Substitutions in an antibody Fv against a Thermocrispum WXG100 protein

The target is a WXG100 family type VII secretion substrate from Thermocrispum, possibly just one domain of it. The site is a helical surface mixing charged, polar and hydrophobic side chains.

Target: MDAIRYAYEDIDQVVAYLKQVAQDIMDEANRLRSSVESSMSDWTGDTADMYYKLSDDLVADLQNNKEWLNQAATILKERADAMYEQDHAGARNMPGA

Starting Fv: VH: EVQLVESGGGLVQPGGSLRLSCAASGYTFSRHNIHWVRQAPGKGLEWIGGILTGSGGTIFSPKFKGRFTISADTSKNTAYLQMNSLRAEDTAVYYCARLSNNDALDYWGQGTLVTVSS VL: DIQMTQSPSSLSASVGDRVTITCRASSSEDLLMVHWYQQKPGKAPKLLIYSTSRLQSGVPSRFSGSRSGTDFTLTISSLQPEDFATYYCQQSWLYYTFGQGTKVEIK

A model of the two together, with the target as the first chain:
């Protein structure tokens, strides 16, 4: 049983789950923003402007976090591949087989 | 209206280098990541990599890691693809595209042709 | 890393036909999403379907996307002359891998 292959599957599953959570939060933030925009004429000024900036920043941060998770998974898998190759280098076929 | 415009393509000799630019407009640059995709003549689309425009982090297809780098200048709303040690097989149209919040490439530039030939 | 195998590589069909293009993922991941693009000669690709089945704004409703297991399908319910193009699927799991494309020719 190859523990490194189990680590691969765990990394992928965790990343996929966290990306889905981020997507769900983005969808909810967009729904909330739509509700606020439909009442825009009643809410103006510096406080409203701050809300729009924070809402935009939240969605952008979540999208960047999803991409950051891809980078982290790639790095972790590359390290796992390096460990697998190192562990199996001493087990390669013996001469005369 | 969202617009992406590539530039910097042209003829280059094998072993040479070239930097492509992707000028973005019509949206807040830091809110959407930029990806590069190429297409050799008569061939399909090939994803190269992307940049997180808010932080500068990058992700690459394993095929291109090491020879190509991606950067961005947020003050100019511009992403860059630096290509080094170019080979004949790098001849292609190079596109930049914007990543949507649903991980799809929703807006594309017109492409810029890179020809690697003696 | 998830590979997308697209089929057929080309097809010919008549106006009004139902056309189906399939991309098969190399791994069965429940949260895998696939996007579909149309590319006409000399033009940049255009997003048609995102997140497997959601229609991009401005795309005609004759285009639809679906999934069954590891197979992702683009369907054109009634082919029109302007649908002559090459179609690409793309997964966005960890990388952003394209299928090899399907060229649709109108008879």

All structures and binding changes here come from a model's predictions for each mutant, not from measurement. Antibody residues are marked HC (heavy chain) or LC (light chain) and numbered sequentially; unmarked residues are the target's. The parent is the best design so far.

1. HC N101L changes CDR-H3, whose contacts are unknown because the starting Fv cannot be placed reliably. The substitution is computed to be favorable and is kept. Leucine lies against M26, A29, N30 and Q63, and its backbone hydrogen-bonds to K66. A hydrophobic side chain here probably helps anchor the loop.

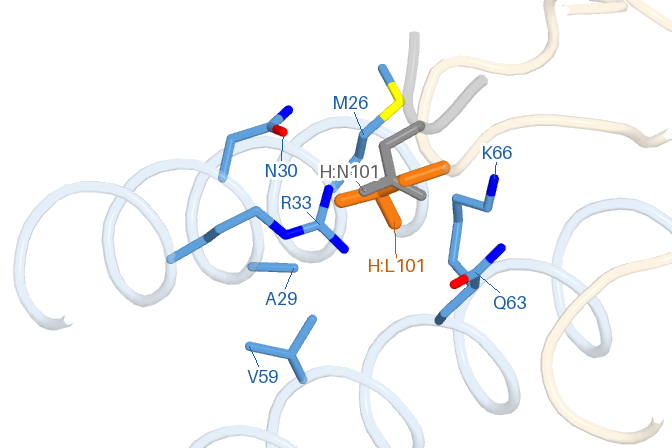
HC N101L near M26, A29, N30 and Q63, with the old side chain gray, the new one orange and target residues blue. These views use one predicted model apiece and draw its polar contacts as dashes; a bond that most other predictions lack is treated as absent in the text.

2. HC R31H and HC N33D alter CDR-H1, where the arginine salt-bridges D57 and touches A60, and the asparagine hydrogen-bonds to E67. This mutant is predicted to bind more tightly and becomes the parent. Histidine keeps A60 and adds a backbone hydrogen bond to Q63, while aspartate rests against the like-charged E67. With the salt bridge and two LC- or HC-mediated contacts near Q71 and T74 gone, the gain is hard to explain, and neither substitution can be credited alone.

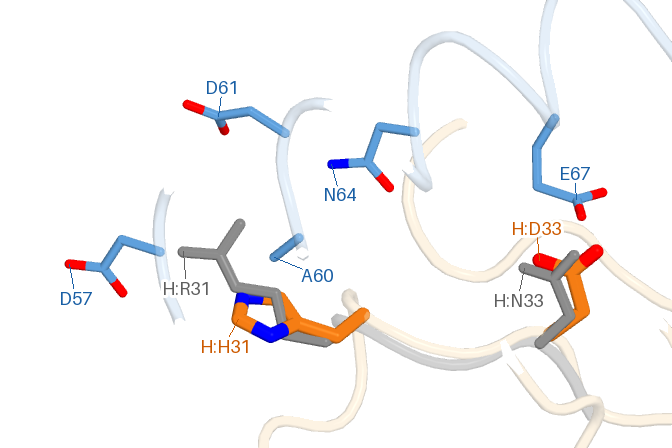
HC R31H and HC N33D with D57, A60 and E67.

3. HC L52D replaces a CDR-H2 leucine lying against E67 and Q71, and HC D103E lengthens the CDR-H3 partner in a salt bridge to K66. The result is expected to be a far weaker binder and is dropped. It has no reliable placement. Another acid beside E67, or a disturbed salt bridge, could be responsible.

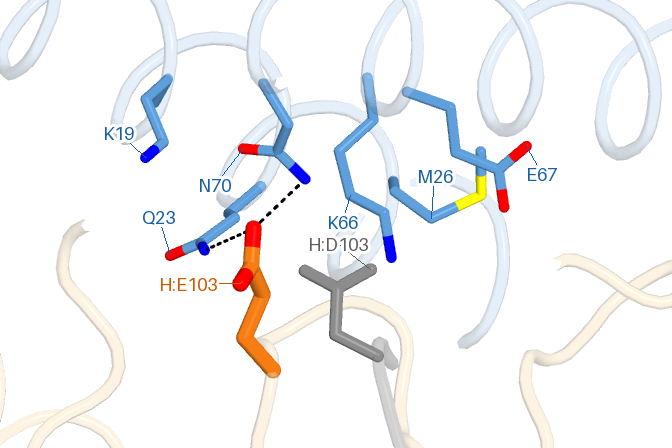
HC D103E near K66, E67 and N70.

4. HC L101S shrinks the side chain touching M26, A29, N30 and Q63. The mutant is predicted to bind more weakly, so leucine stays. Serine reaches only Q63, and neighboring HC N102 loses M26 and N30. Small gains around Q71 and T74 apparently cannot replace the hydrophobic packing.

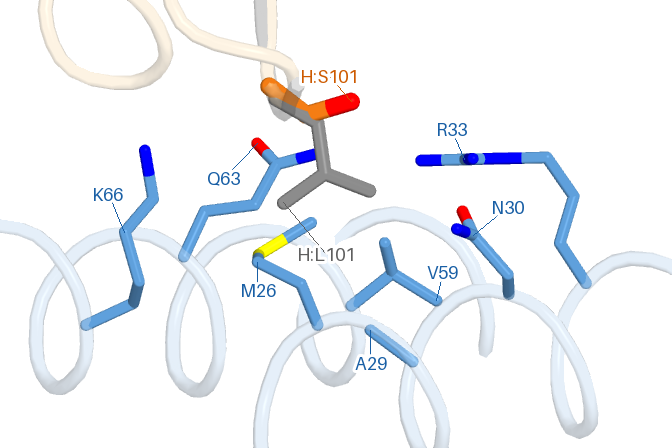
HC L101S with M26, A29, N30 and Q63.

5. HC S100D replaces a CDR-H3 serine that only grazes Q63 and K66. It is computed to be favorable and carries forward. Aspartate forms a salt bridge with R33, which plausibly outweighs HC N102 losing contact with M26.

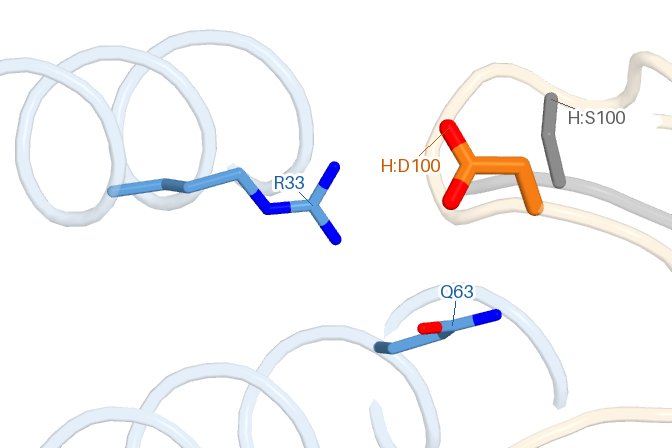
HC S100D beside R33 and Q63.

6. HC G50H adds a side chain at a CDR-H2 position with no consistent target contact. A stronger binder is expected, and this becomes the parent. Histidine makes no consistent contact either, but HC I59 now meets Q71 and I75, while HC S55 leaves W68. The benefit may be indirect, through repositioning of the loop.

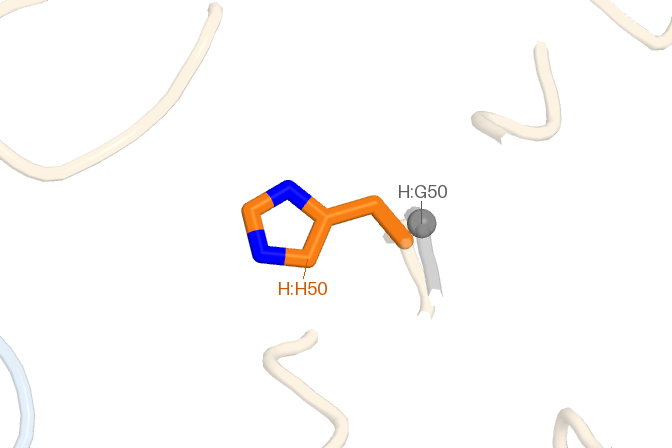
HC G50H, with no target residue close enough to show.

7. HC G57R replaces a CDR-H2 glycine skimming Q71. HC L99V shortens a CDR-H3 residue that touches E67 and hydrogen-bonds through its backbone to Q63. Together they are computed to be strongly unfavorable and are discarded. Arginine gains W68 and a hydrogen bond to Q71, but valine merely brushes Q63. HC D33 also loses E67, and LC L94 loses V15 and K19. These losses probably dominate, though either substitution could cause them.

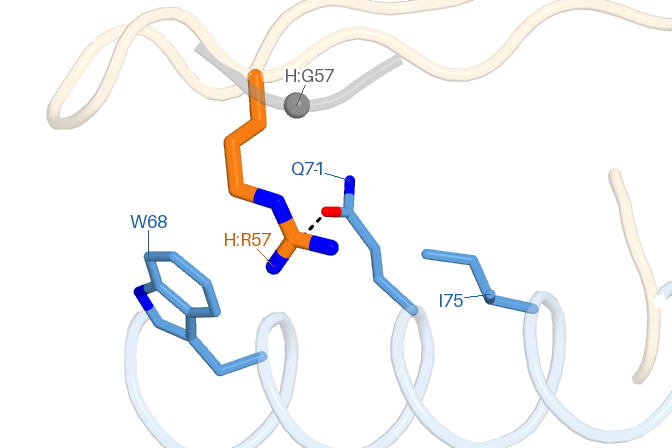
HC G57R with W68, Q71 and I75.

8. LC Y96R changes a CDR-L3 tyrosine in marginal contact with E67. It is predicted to bind about as tightly as the parent, which stays. Arginine hardly reaches E67 either, so the opposite charges seem to have little chance to pair.

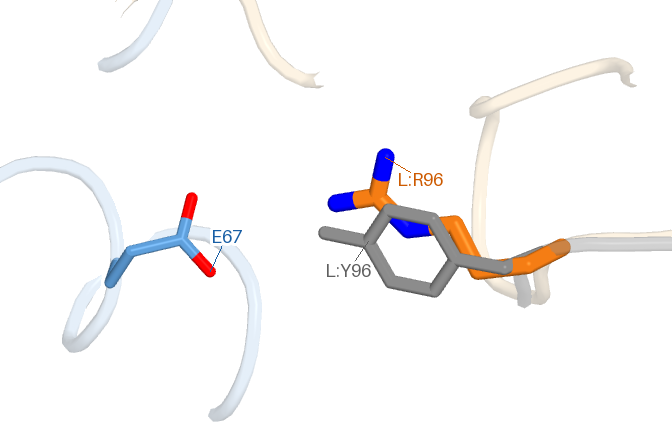
LC Y96R near E67.

9. HC S30L and HC H32R modify CDR-H1, where the serine backbone hydrogen-bonds to N64 and the histidine grazes Q63. The mutant is expected to be a weaker binder and is set aside. Leucine loses the N64 bond, and arginine hydrogen-bonds to Q63 but approaches R33. The lost bond, the repulsion or both may be the cost.

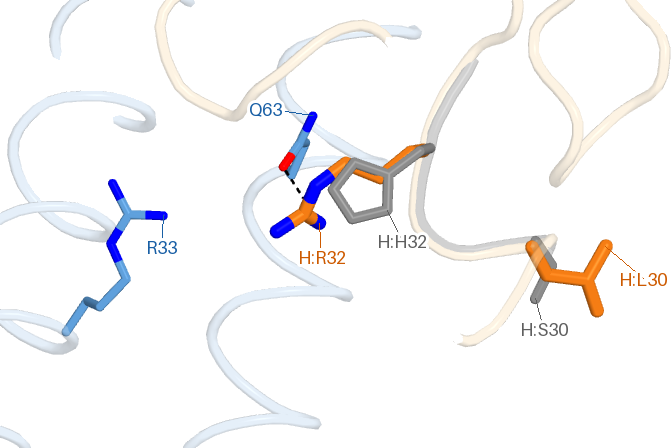
HC S30L and HC H32R with R33 and Q63.

10. LC W93Y swaps a CDR-L3 aromatic that lies against K19 and hydrogen-bonds to it through the backbone. The change is computed to be neutral and is not kept. Tyrosine preserves both interactions, suggesting either ring suffices, although LC L94 loses T74.

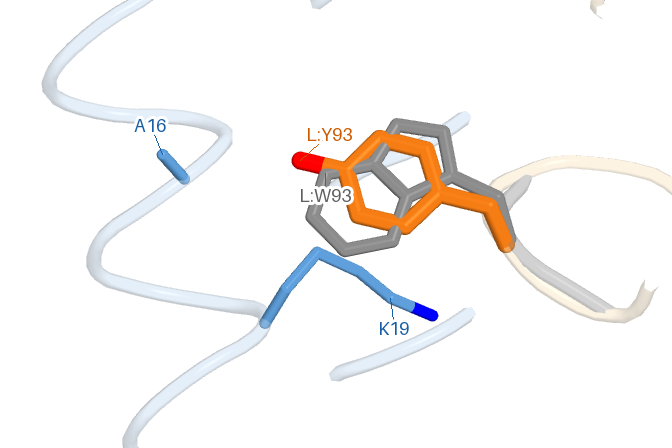
LC W93Y beside A16 and K19.

11. HC G54I in CDR-H2 and LC D30E in CDR-L1 replace residues without consistent target contacts. Predicted binding is essentially unchanged, and the parent stands. Isoleucine touches N64, the HC G57 backbone hydrogen-bonds to Q71, and glutamate stays unengaged. The added contacts may be too peripheral to matter.

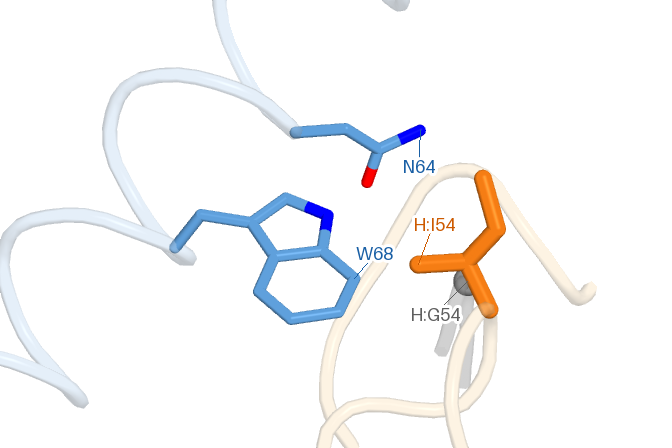
HC G54I near N64 and W68.

12. HC L101I reshapes the side chain against M26, A29, N30 and Q63, while LC L31Y enlarges a CDR-L1 residue touching Q20. This pair is predicted to bind more weakly and is dropped. Isoleucine retains A29, Q63 and the K66 backbone bond but loses M26 and N30; tyrosine keeps Q20 and adds Q23. As with serine, poorer packing at HC position 101 is a plausible cause, though it is not isolated here.

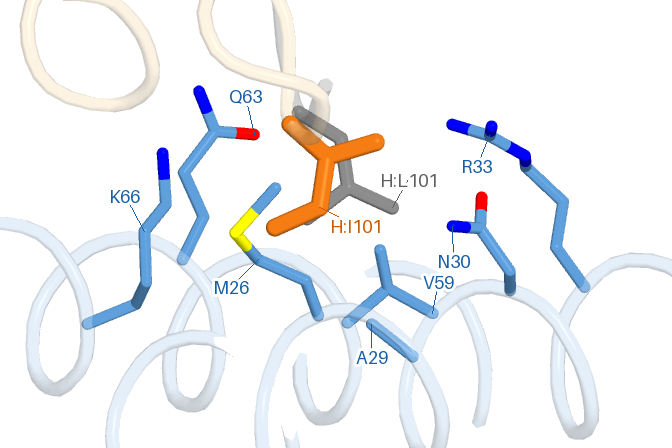
HC L101I with M26, A29, N30 and Q63.

13. HC S55Y enlarges a CDR-H2 serine that has no lasting target contact in the parent. The mutant is expected to be an equally strong binder, so serine remains. Tyrosine rests on W68, but that aromatic contact apparently adds little.

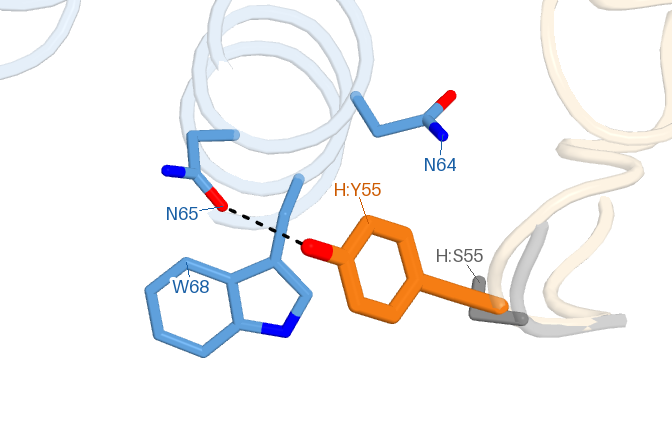
HC S55Y with N64, N65 and W68.

14. LC L31I moves the branch point of the side chain touching Q20. The substitution is computed to be unfavorable and is left out. Isoleucine loses Q20 and takes a backbone hydrogen bond to K19, while LC W93 loses its own. HC L101 gains V59 but gives up M26 and the K66 bond. Branching close to the backbone may shift the whole Fv.

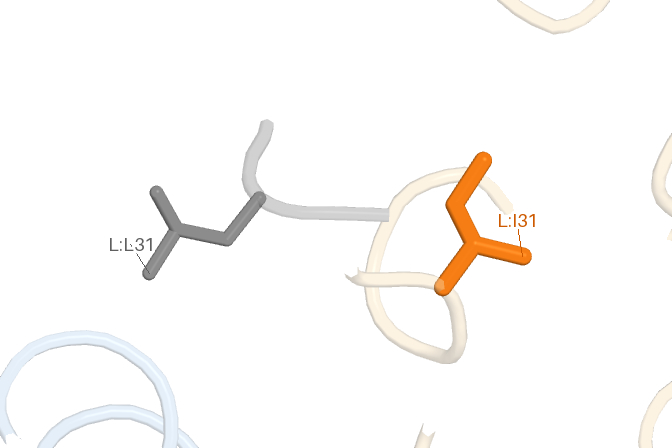
LC L31I, with the old binder overlaid on the new pose and no target residue close enough to show.

15. LC L31Q puts a polar side chain in place of the leucine against Q20. It is predicted to bind about as well as the parent, which is retained. Glutamine keeps the contact and adds a hydrogen bond to Q20. Shape and reach seem to matter more here than hydrophobicity.

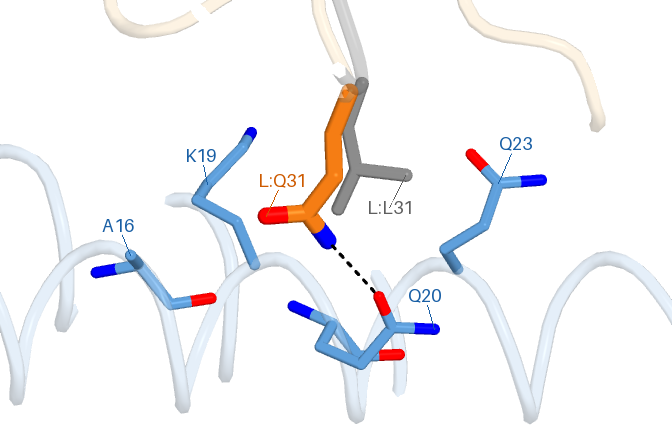
LC L31Q with K19, Q20 and Q23.

The best design is mutant 6, carrying HC R31H, HC N33D, HC G50H, HC S100D and HC N101L. It has a confidently modelled interface and is predicted to bind far more tightly than the starting Fv.

Final Fv: VH: EVQLVESGGGLVQPGGSLRLSCAASGYTFSHHDIHWVRQAPGKGLEWIGHILTGSGGTIFSPKFKGRFTISADTSKNTAYLQMNSLRAEDTAVYYCARLDLNDALDYWGQGTLVTVSS VL: DIQMTQSPSSLSASVGDRVTITCRASSSEDLLMVHWYQQKPGKAPKLLIYSTSRLQSGVPSRFSGSRSGTDFTLTISSLQPEDFATYYCQQSWLYYTFGQGTKVEIK

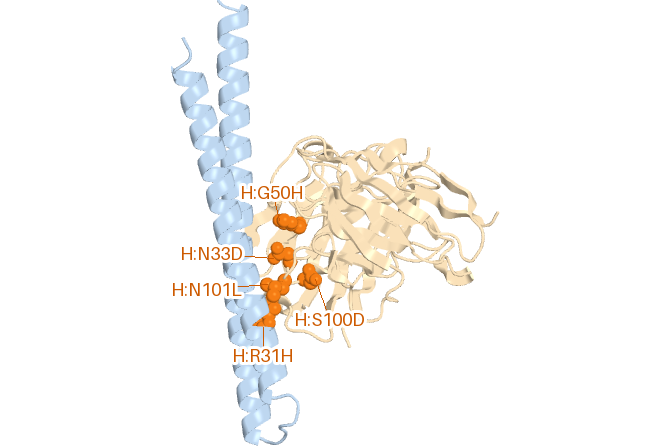
The final complex, with the target pale blue, the binder pale orange and substituted side chains as orange spheres.

The predictions favor a CDR-H3 anchor, with leucine at HC 101 covering M26, A29, N30 and Q63. Aspartate is favored at HC 100, although the final model shows a backbone bond to Q63 rather than the R33 salt bridge. Nearby, HC D103 pairs with K66, and HC L52 and HC L99 lie against E67; these were changed only in pairs, so their individual importance is uncertain.

The modelled interface extends through HC I59 on Q71, T74 and I75, LC L94 between V15, K19 and the A73 to K77 stretch, and HC K65 and LC Y95 at E78. Histidine is favored at HC 50, apparently indirectly. Tryptophan or tyrosine suits LC 93, and leucine or glutamine suits LC 31.

The predictions argue against serine at HC 101 and isoleucine at LC 31. More tentatively, they disfavor isoleucine or valine in place of the CDR-H3 leucines, an acid at HC 52, and positive charge near R33. Extra bulk toward N64 or W68 brings no predicted gain.